User: The target is a DUF4440 domain-containing protein from Microbacteriaceae: MTTRDDQGRSVDQAQEALHEAMRGGDVSHLRELLYEGLAFELPGESVIGRAADLDAHASGATRFDKLSELHRSTLEHDGHGRTSSLVDIVVFDGGHRIEARMMYRRYWSIIEGRWQVVAGSAEPSA

The starting nanobody, numbered sequentially along its chain, is: QVQLQESGGGLVQAGGSLRLSCAASGNTFSSSVFGWYRQAPGKEREFVAAIFGKKVITYADSVKGRFTISRDNAKNTVYLQMNSLKPEDTAVYYCASWDGDYWGQGTQVTVSS

Co-folded model of the target and the binder:
């Protein structure tokens, strides 16, 4: 059974909205889709929160020139969900241009009527 | 297939403490994501805390600073230490696994004034 947020979205649709917001640097939509207490693990075991992630997008320190999803896997039950995305990225990050294939794993909950990412990780895929 | 069993609920006075346990059986516990949710009568189930790996931990604002989620991979168990309990923490608490679509059956926590 698929659970919907207040906007009628499944977690799959929330994942699509998140990737669109990342591609566009859309801080307003990122703020809505990322939980205030977000804990997100980057390669090398570094963990960032929502504020740092939003600041990186807002400042232009992180900018996606390409985010092309190759594969998505979604699992959803009773207001929580998991998404995995294999993506090809070209990202400008901290003054460096990075081309990589990445596996994004995100763990979602409906909080205050909206699907929000509460935790996740991004790892290079060989 | 992951199966979850909550325990440790009960009646406690406001300001008191309880420790909930969630015993997990099945596949690879150490790589899984676990969380706690709660549901008060007449309310929707709400997020409380989640743990991914060793250090990726998040809490709902209403419990931050009072509740601590942890895991013991040797015992395949997730814990929720609940301190400074308030009457509004009264609910059935559910353990959840994000890797198998399974919930526990819940454990009742009742905090009296």

All structures and outcomes here are computed predictions, not measurements.

What does W98L do? In CDR3, W98 rests against the target's H80, G81 and Y107.

Expert: It ranks worse than the start, which stays the best design so far. The variant has no reliable pose, so the cause is uncertain, though this background may depend on the large ring.

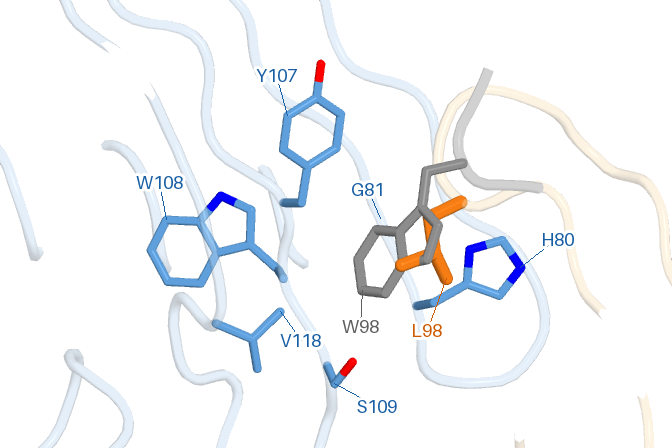
W98L near the target's H80, G81 and Y107, with the old side chain gray, the new one orange and target residues blue. The close-ups each come from a single predicted structure, whose polar contacts are dashed; only those that persist from model to model count as bonds in the text.

User: What about V33T, F52L and I57T together? V33 in CDR1 touches the target's Y107. In CDR2, F52 meets Y107 and S121, while I57 grazes A39.

Expert: This ranks better and becomes the best design so far. T33 keeps its packing and adds a hydrogen bond to Y107, L52 lies against Y107 and G120, and T57 still grazes A39. The hydroxyl or the slimmer leucine may help, but their shares cannot be separated.

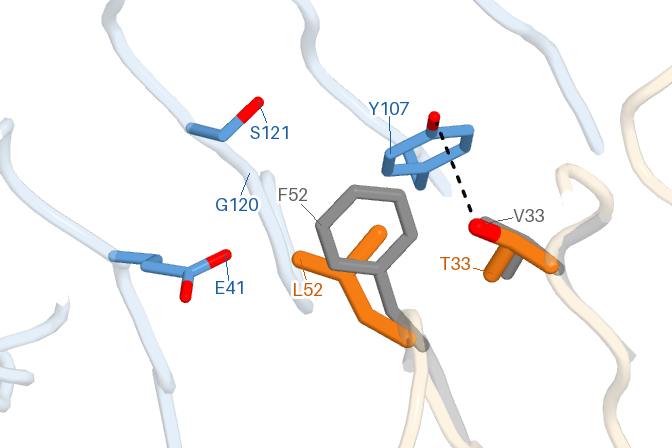
F52L and V33T with the target's Y107, G120 and S121.

User: And T58D? This CDR2 threonine hydrogen-bonds to the target's G37 backbone and contacts V118.

Expert: It ranks far worse and is dropped. No dependable pose emerges. Aspartate lacks threonine's methyl and hydrogen-donating hydroxyl, and probably puts a charge where it is poorly accommodated.

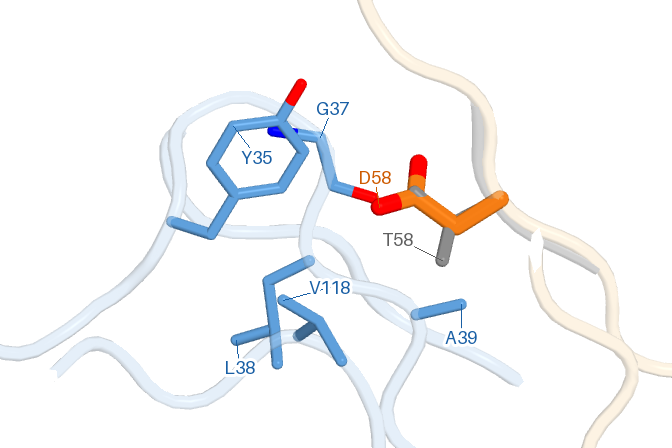
T58D near the target's G37 and V118, with the variant laid onto the earlier design's pose.

User: How does G100W fare? In CDR3, G100 only brushes the target's L75.

Expert: It is computed to be unfavorable and is not kept. The tryptophan finds no stable contact. The binder's W98 gains V118 but loses G81, and R45 loses its salt bridge to the target's D78, suggesting that the ring disturbs the loop.

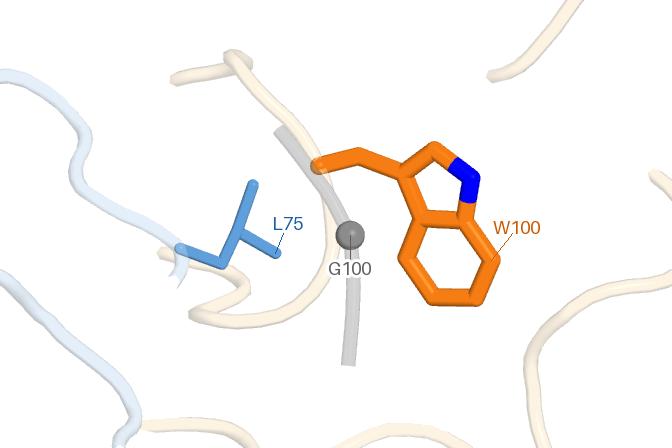
G100W beside the target's L75.

User: Suppose L52Y, W98L and D99N are combined. L52 touches the target's Y107 and G120. W98 contacts H80, G81, R82 and Y107 and bonds to the G81 and W108 backbones, while D99 forms a salt bridge with R82.

Expert: The combination ranks far worse and is discarded, with no trustworthy pose. Added bulk at 52 and the loss of a ring and a charge in CDR3 could each contribute.

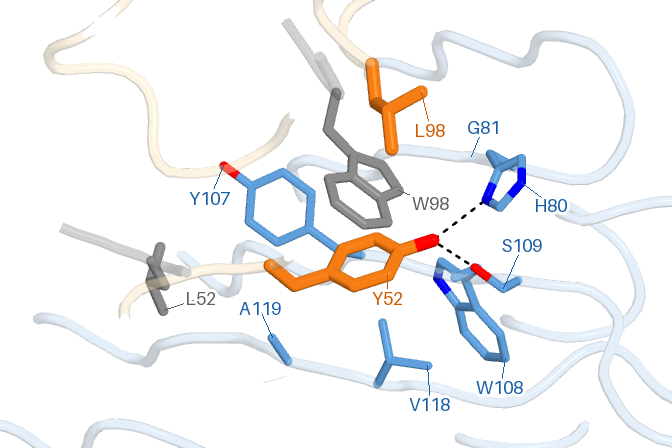
W98L and L52Y near the target's H80, Y107 and A119.

User: What happens with Y59P, in CDR2? The Y59 backbone hydrogen-bonds to the target's Y35.

Expert: It ranks about the same, so the best design so far stands. Proline keeps the backbone bond, while the neighboring T58 trades G37 and V118 for a bond to Y35. The tyrosine side chain seems dispensable.

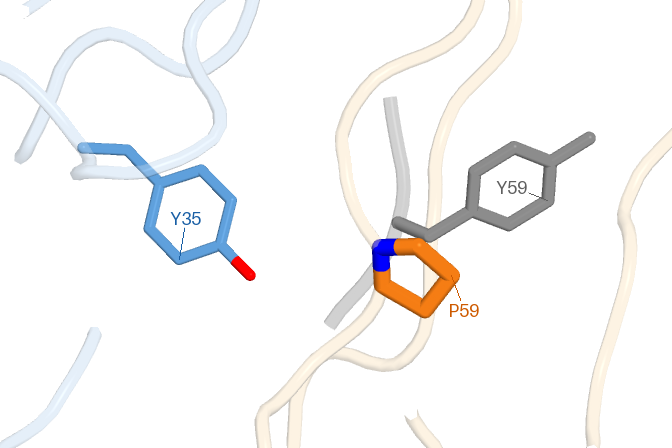
Y59P beside the target's Y35.

User: What about K54R with W98L? K54 in CDR2 has no consistent contact, and W98 still sits against the target's H80, G81, R82 and Y107.

Expert: The pair ranks better, and both are carried forward. L98 packs against H80 and Y107, while R54 has no stable contact. The binder's D99 swaps its R82 salt bridge for a hydrogen bond to Y107, and Y37 and D61 gain bonds to H80 and Y35. W98L alone ranks worse in the starting design, so its effect appears to depend on the other residues. These contacts don't reveal what R54 contributes.

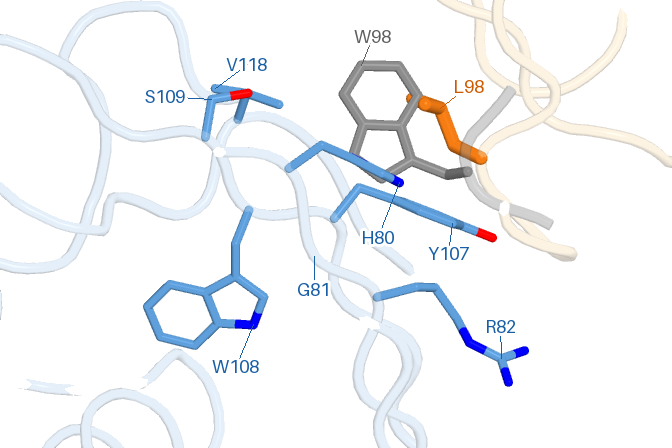
W98L with the target's H80, G81, R82 and Y107.

User: And G35L? This CDR1 glycine makes no lasting contact with the target.

Expert: It ranks far better, giving a new best design so far. L35 packs against the target's Y107, probably filling empty space beside the aromatic ring. The binder's R45 exchanges its D78 salt bridge for a backbone bond to H80, and Y37 loses its hydrogen bonds to H80 and S109, so those polar links appear expendable.

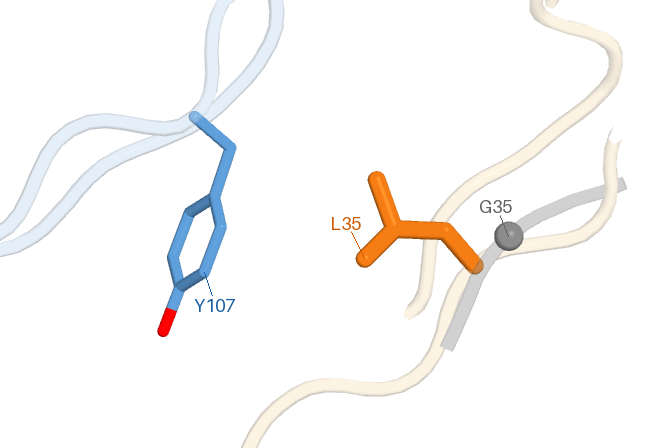
G35L beside the target's Y107.

User: What does L52F do? L52 now lies against the target's A119 and G120.

Expert: Restoring phenylalanine is computed to be strongly unfavorable, so leucine stays. F52 keeps both contacts and adds A39, but the binder's T33 loses Y107, L98 loses G81 and D101 loses its bond to H77. The ring may be too bulky for the other loops to seat well.

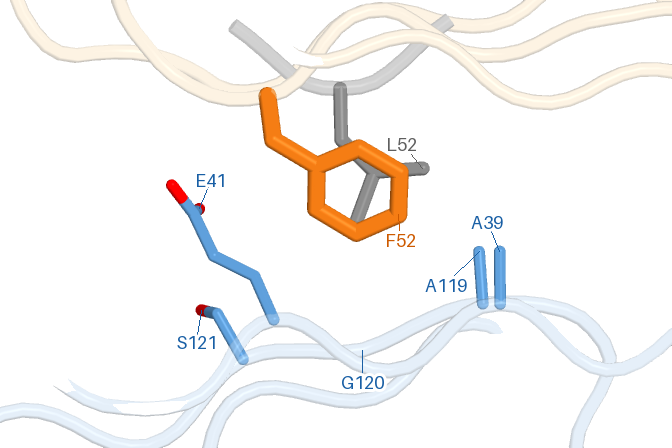
L52F with the target's A39, A119 and G120.

User: How about G53S, at a CDR2 glycine with no regular target contact?

Expert: This variant ranks better and takes over as the best design so far. S53 hydrogen-bonds to the target's E41, which also gains contacts with the binder's L52 and R54. A small hydroxyl suits the carboxylate and likely helps settle the loop around it.

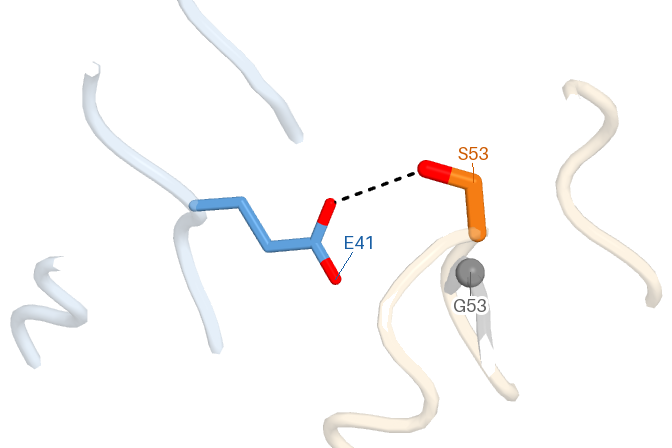
G53S beside the target's E41.

User: What if S53D comes with L98R? S53 bonds to the target's E41, while L98 touches L75, G81 and Y107 and makes a backbone bond to R82.

Expert: Together they rank far worse, and neither is kept. D53 has a backbone bond to E41 but brings a negative charge close to it. R98 contacts Y107 and forms a salt bridge with E123, yet lies against the positive R105. Either repulsion could be responsible.

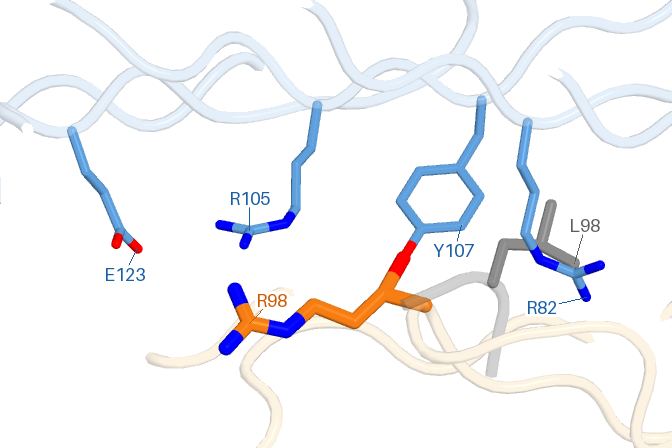
L98R near the target's R105, Y107 and E123, with the old binder laid onto the new pose.

User: And R54P with T58D? R54 now forms a salt bridge and a backbone bond with the target's E41, touches E45 and bonds to the L42 backbone. T58 bonds to G37 and contacts A39.

Expert: The pair is computed to be strongly unfavorable and is set aside, with no reliable pose. Proline cannot supply arginine's charge or hydrogen-bond donors, but T58D alone already ranks far worse in an earlier design, so the proline's share is unknown.

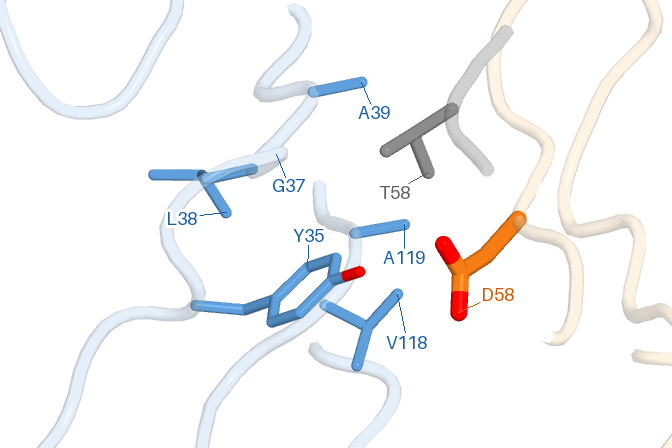
T58D near the target's G37, A39 and V118.

User: What about D101L in CDR3? D101 touches the target's L75 and hydrogen-bonds to H77.

Expert: It ranks far worse, so aspartate stays. Leucine still touches L75 but cannot bond to H77, and the binder's S53 and R54 lose hydrogen bonds to E41. D101 may therefore help position the whole nanobody.

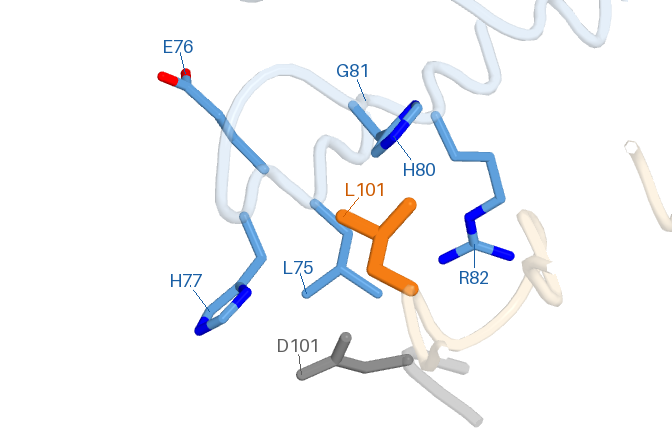
D101L with the target's L75 and H77.

User: How does G100L compare? G100 still makes only a glancing contact with the target's L75.

Expert: It is computed to be roughly neutral and is not adopted. L100 has no stable contact. The binder's T33 regains its hydrogen bond to Y107 while W103 loses one to H77, changes that may offset each other.

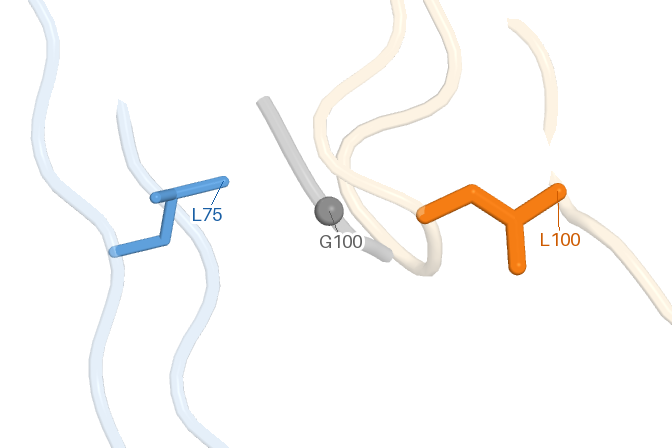
G100L beside the target's L75.

User: Consider K55Y with L98Y. K55 in CDR2 grazes the target's E41, and L98 contacts L75, G81, R82 and Y107.

Expert: This ranks far worse and is dropped. Y55 finds no lasting partner. Y98 contacts R82, T83, R105 and Y107 and hydrogen-bonds to S84, but the binder's L52 leaves A119 and G120. The new CDR3 contacts may come at CDR2's expense, though neither mutation is isolated.

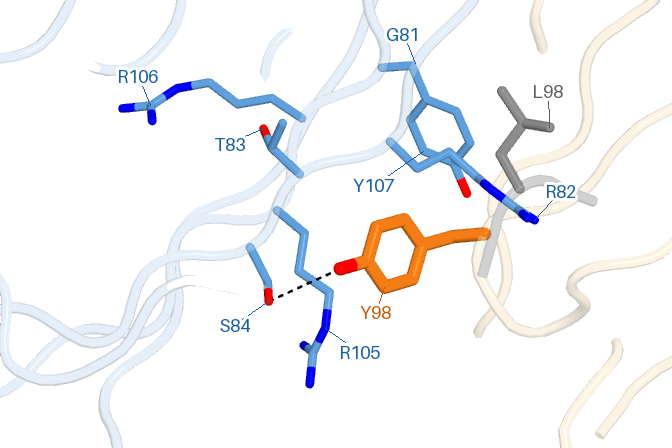
L98Y with the target's R82, S84, R105 and Y107.

User: What does L52P do? L52 is nestled against the target's A39, E41, A119 and G120.

Expert: The result is strongly unfavorable in the computation, so L52 remains. The pose shifts, leaving P52 on Y107 and A119, and the binder's R54 loses its backbone bond to E41 and its bond to L42. Proline's short, rigid ring probably reshapes CDR2.

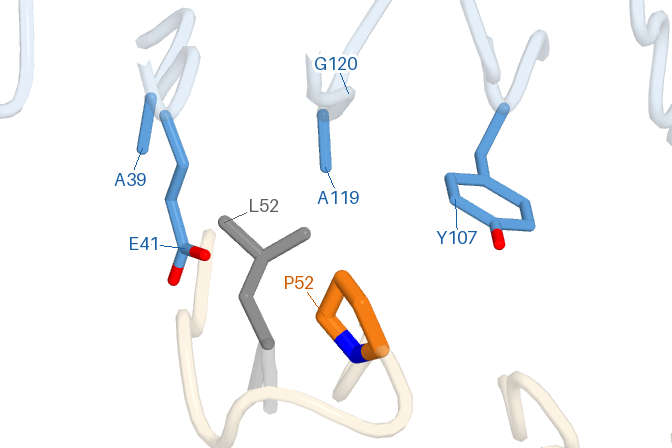
L52P with the target's A39, E41, Y107, A119 and G120.

User: And D99L? D99 makes a backbone bond to the target's R82 and a hydrogen bond to Y107.

Expert: It ranks far worse and is not kept. The nanobody moves, L99 merely skims R82 and R105, and the binder's T33 loses Y107. A polar side chain that can bond to the tyrosine likely helps anchor CDR3.

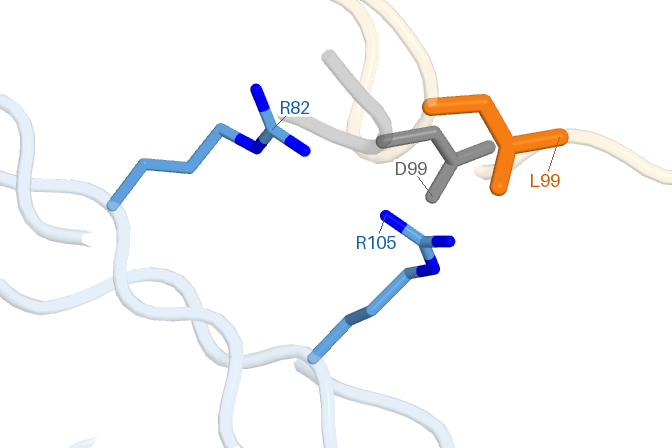
D99L near the target's R82 and R105, with the old binder laid onto the new pose.

User: Which design is best overall, and what does this target want?

Expert: The best carries V33T, G35L, F52L, G53S, K54R, I57T and W98L. It ranks far better than the start and has a confidently predicted interface: QVQLQESGGGLVQAGGSLRLSCAASGNTFSSSTFLWYRQAPGKEREFVAAILSRKVTTYADSVKGRFTISRDNAKNTVYLQMNSLKPEDTAVYYCASLDGDYWGQGTQVTVSS

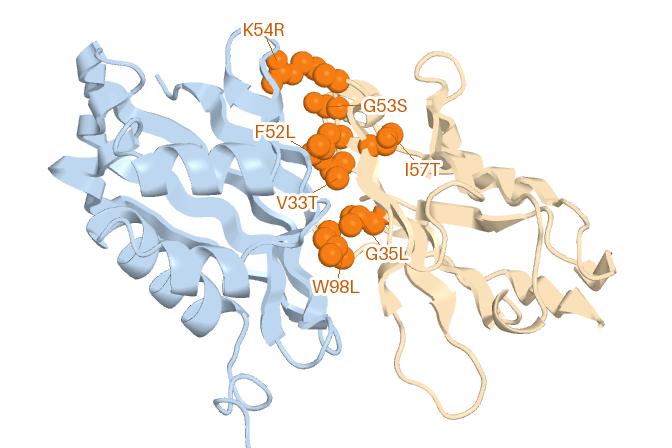
The whole final complex, with the target pale blue, the binder pale orange and side chains that differ from the start as orange spheres.

The predictions favor surrounding the target's Y107 with modestly sized side chains. Leucine at binder position 35 gives the clearest single gain, and T33 and L98 also pack there, although their benefit is seen only in combinations. In CDR2, they favor leucine at 52 against A119 and G120, a small hydroxyl at 53 for E41 with R54 alongside, and threonine at 58 for the G37 backbone. In CDR3, they favor keeping D99 and D101 as polar partners for Y107 and H77.

They disfavor phenylalanine or proline at 52, aspartate at 58, leucine at 99 or 101, and tryptophan at 100. Combinations that put like charges beside the target's E41 and R105 also rank far worse. Positions 59 and 100 tolerate proline and leucine respectively, without a predicted gain.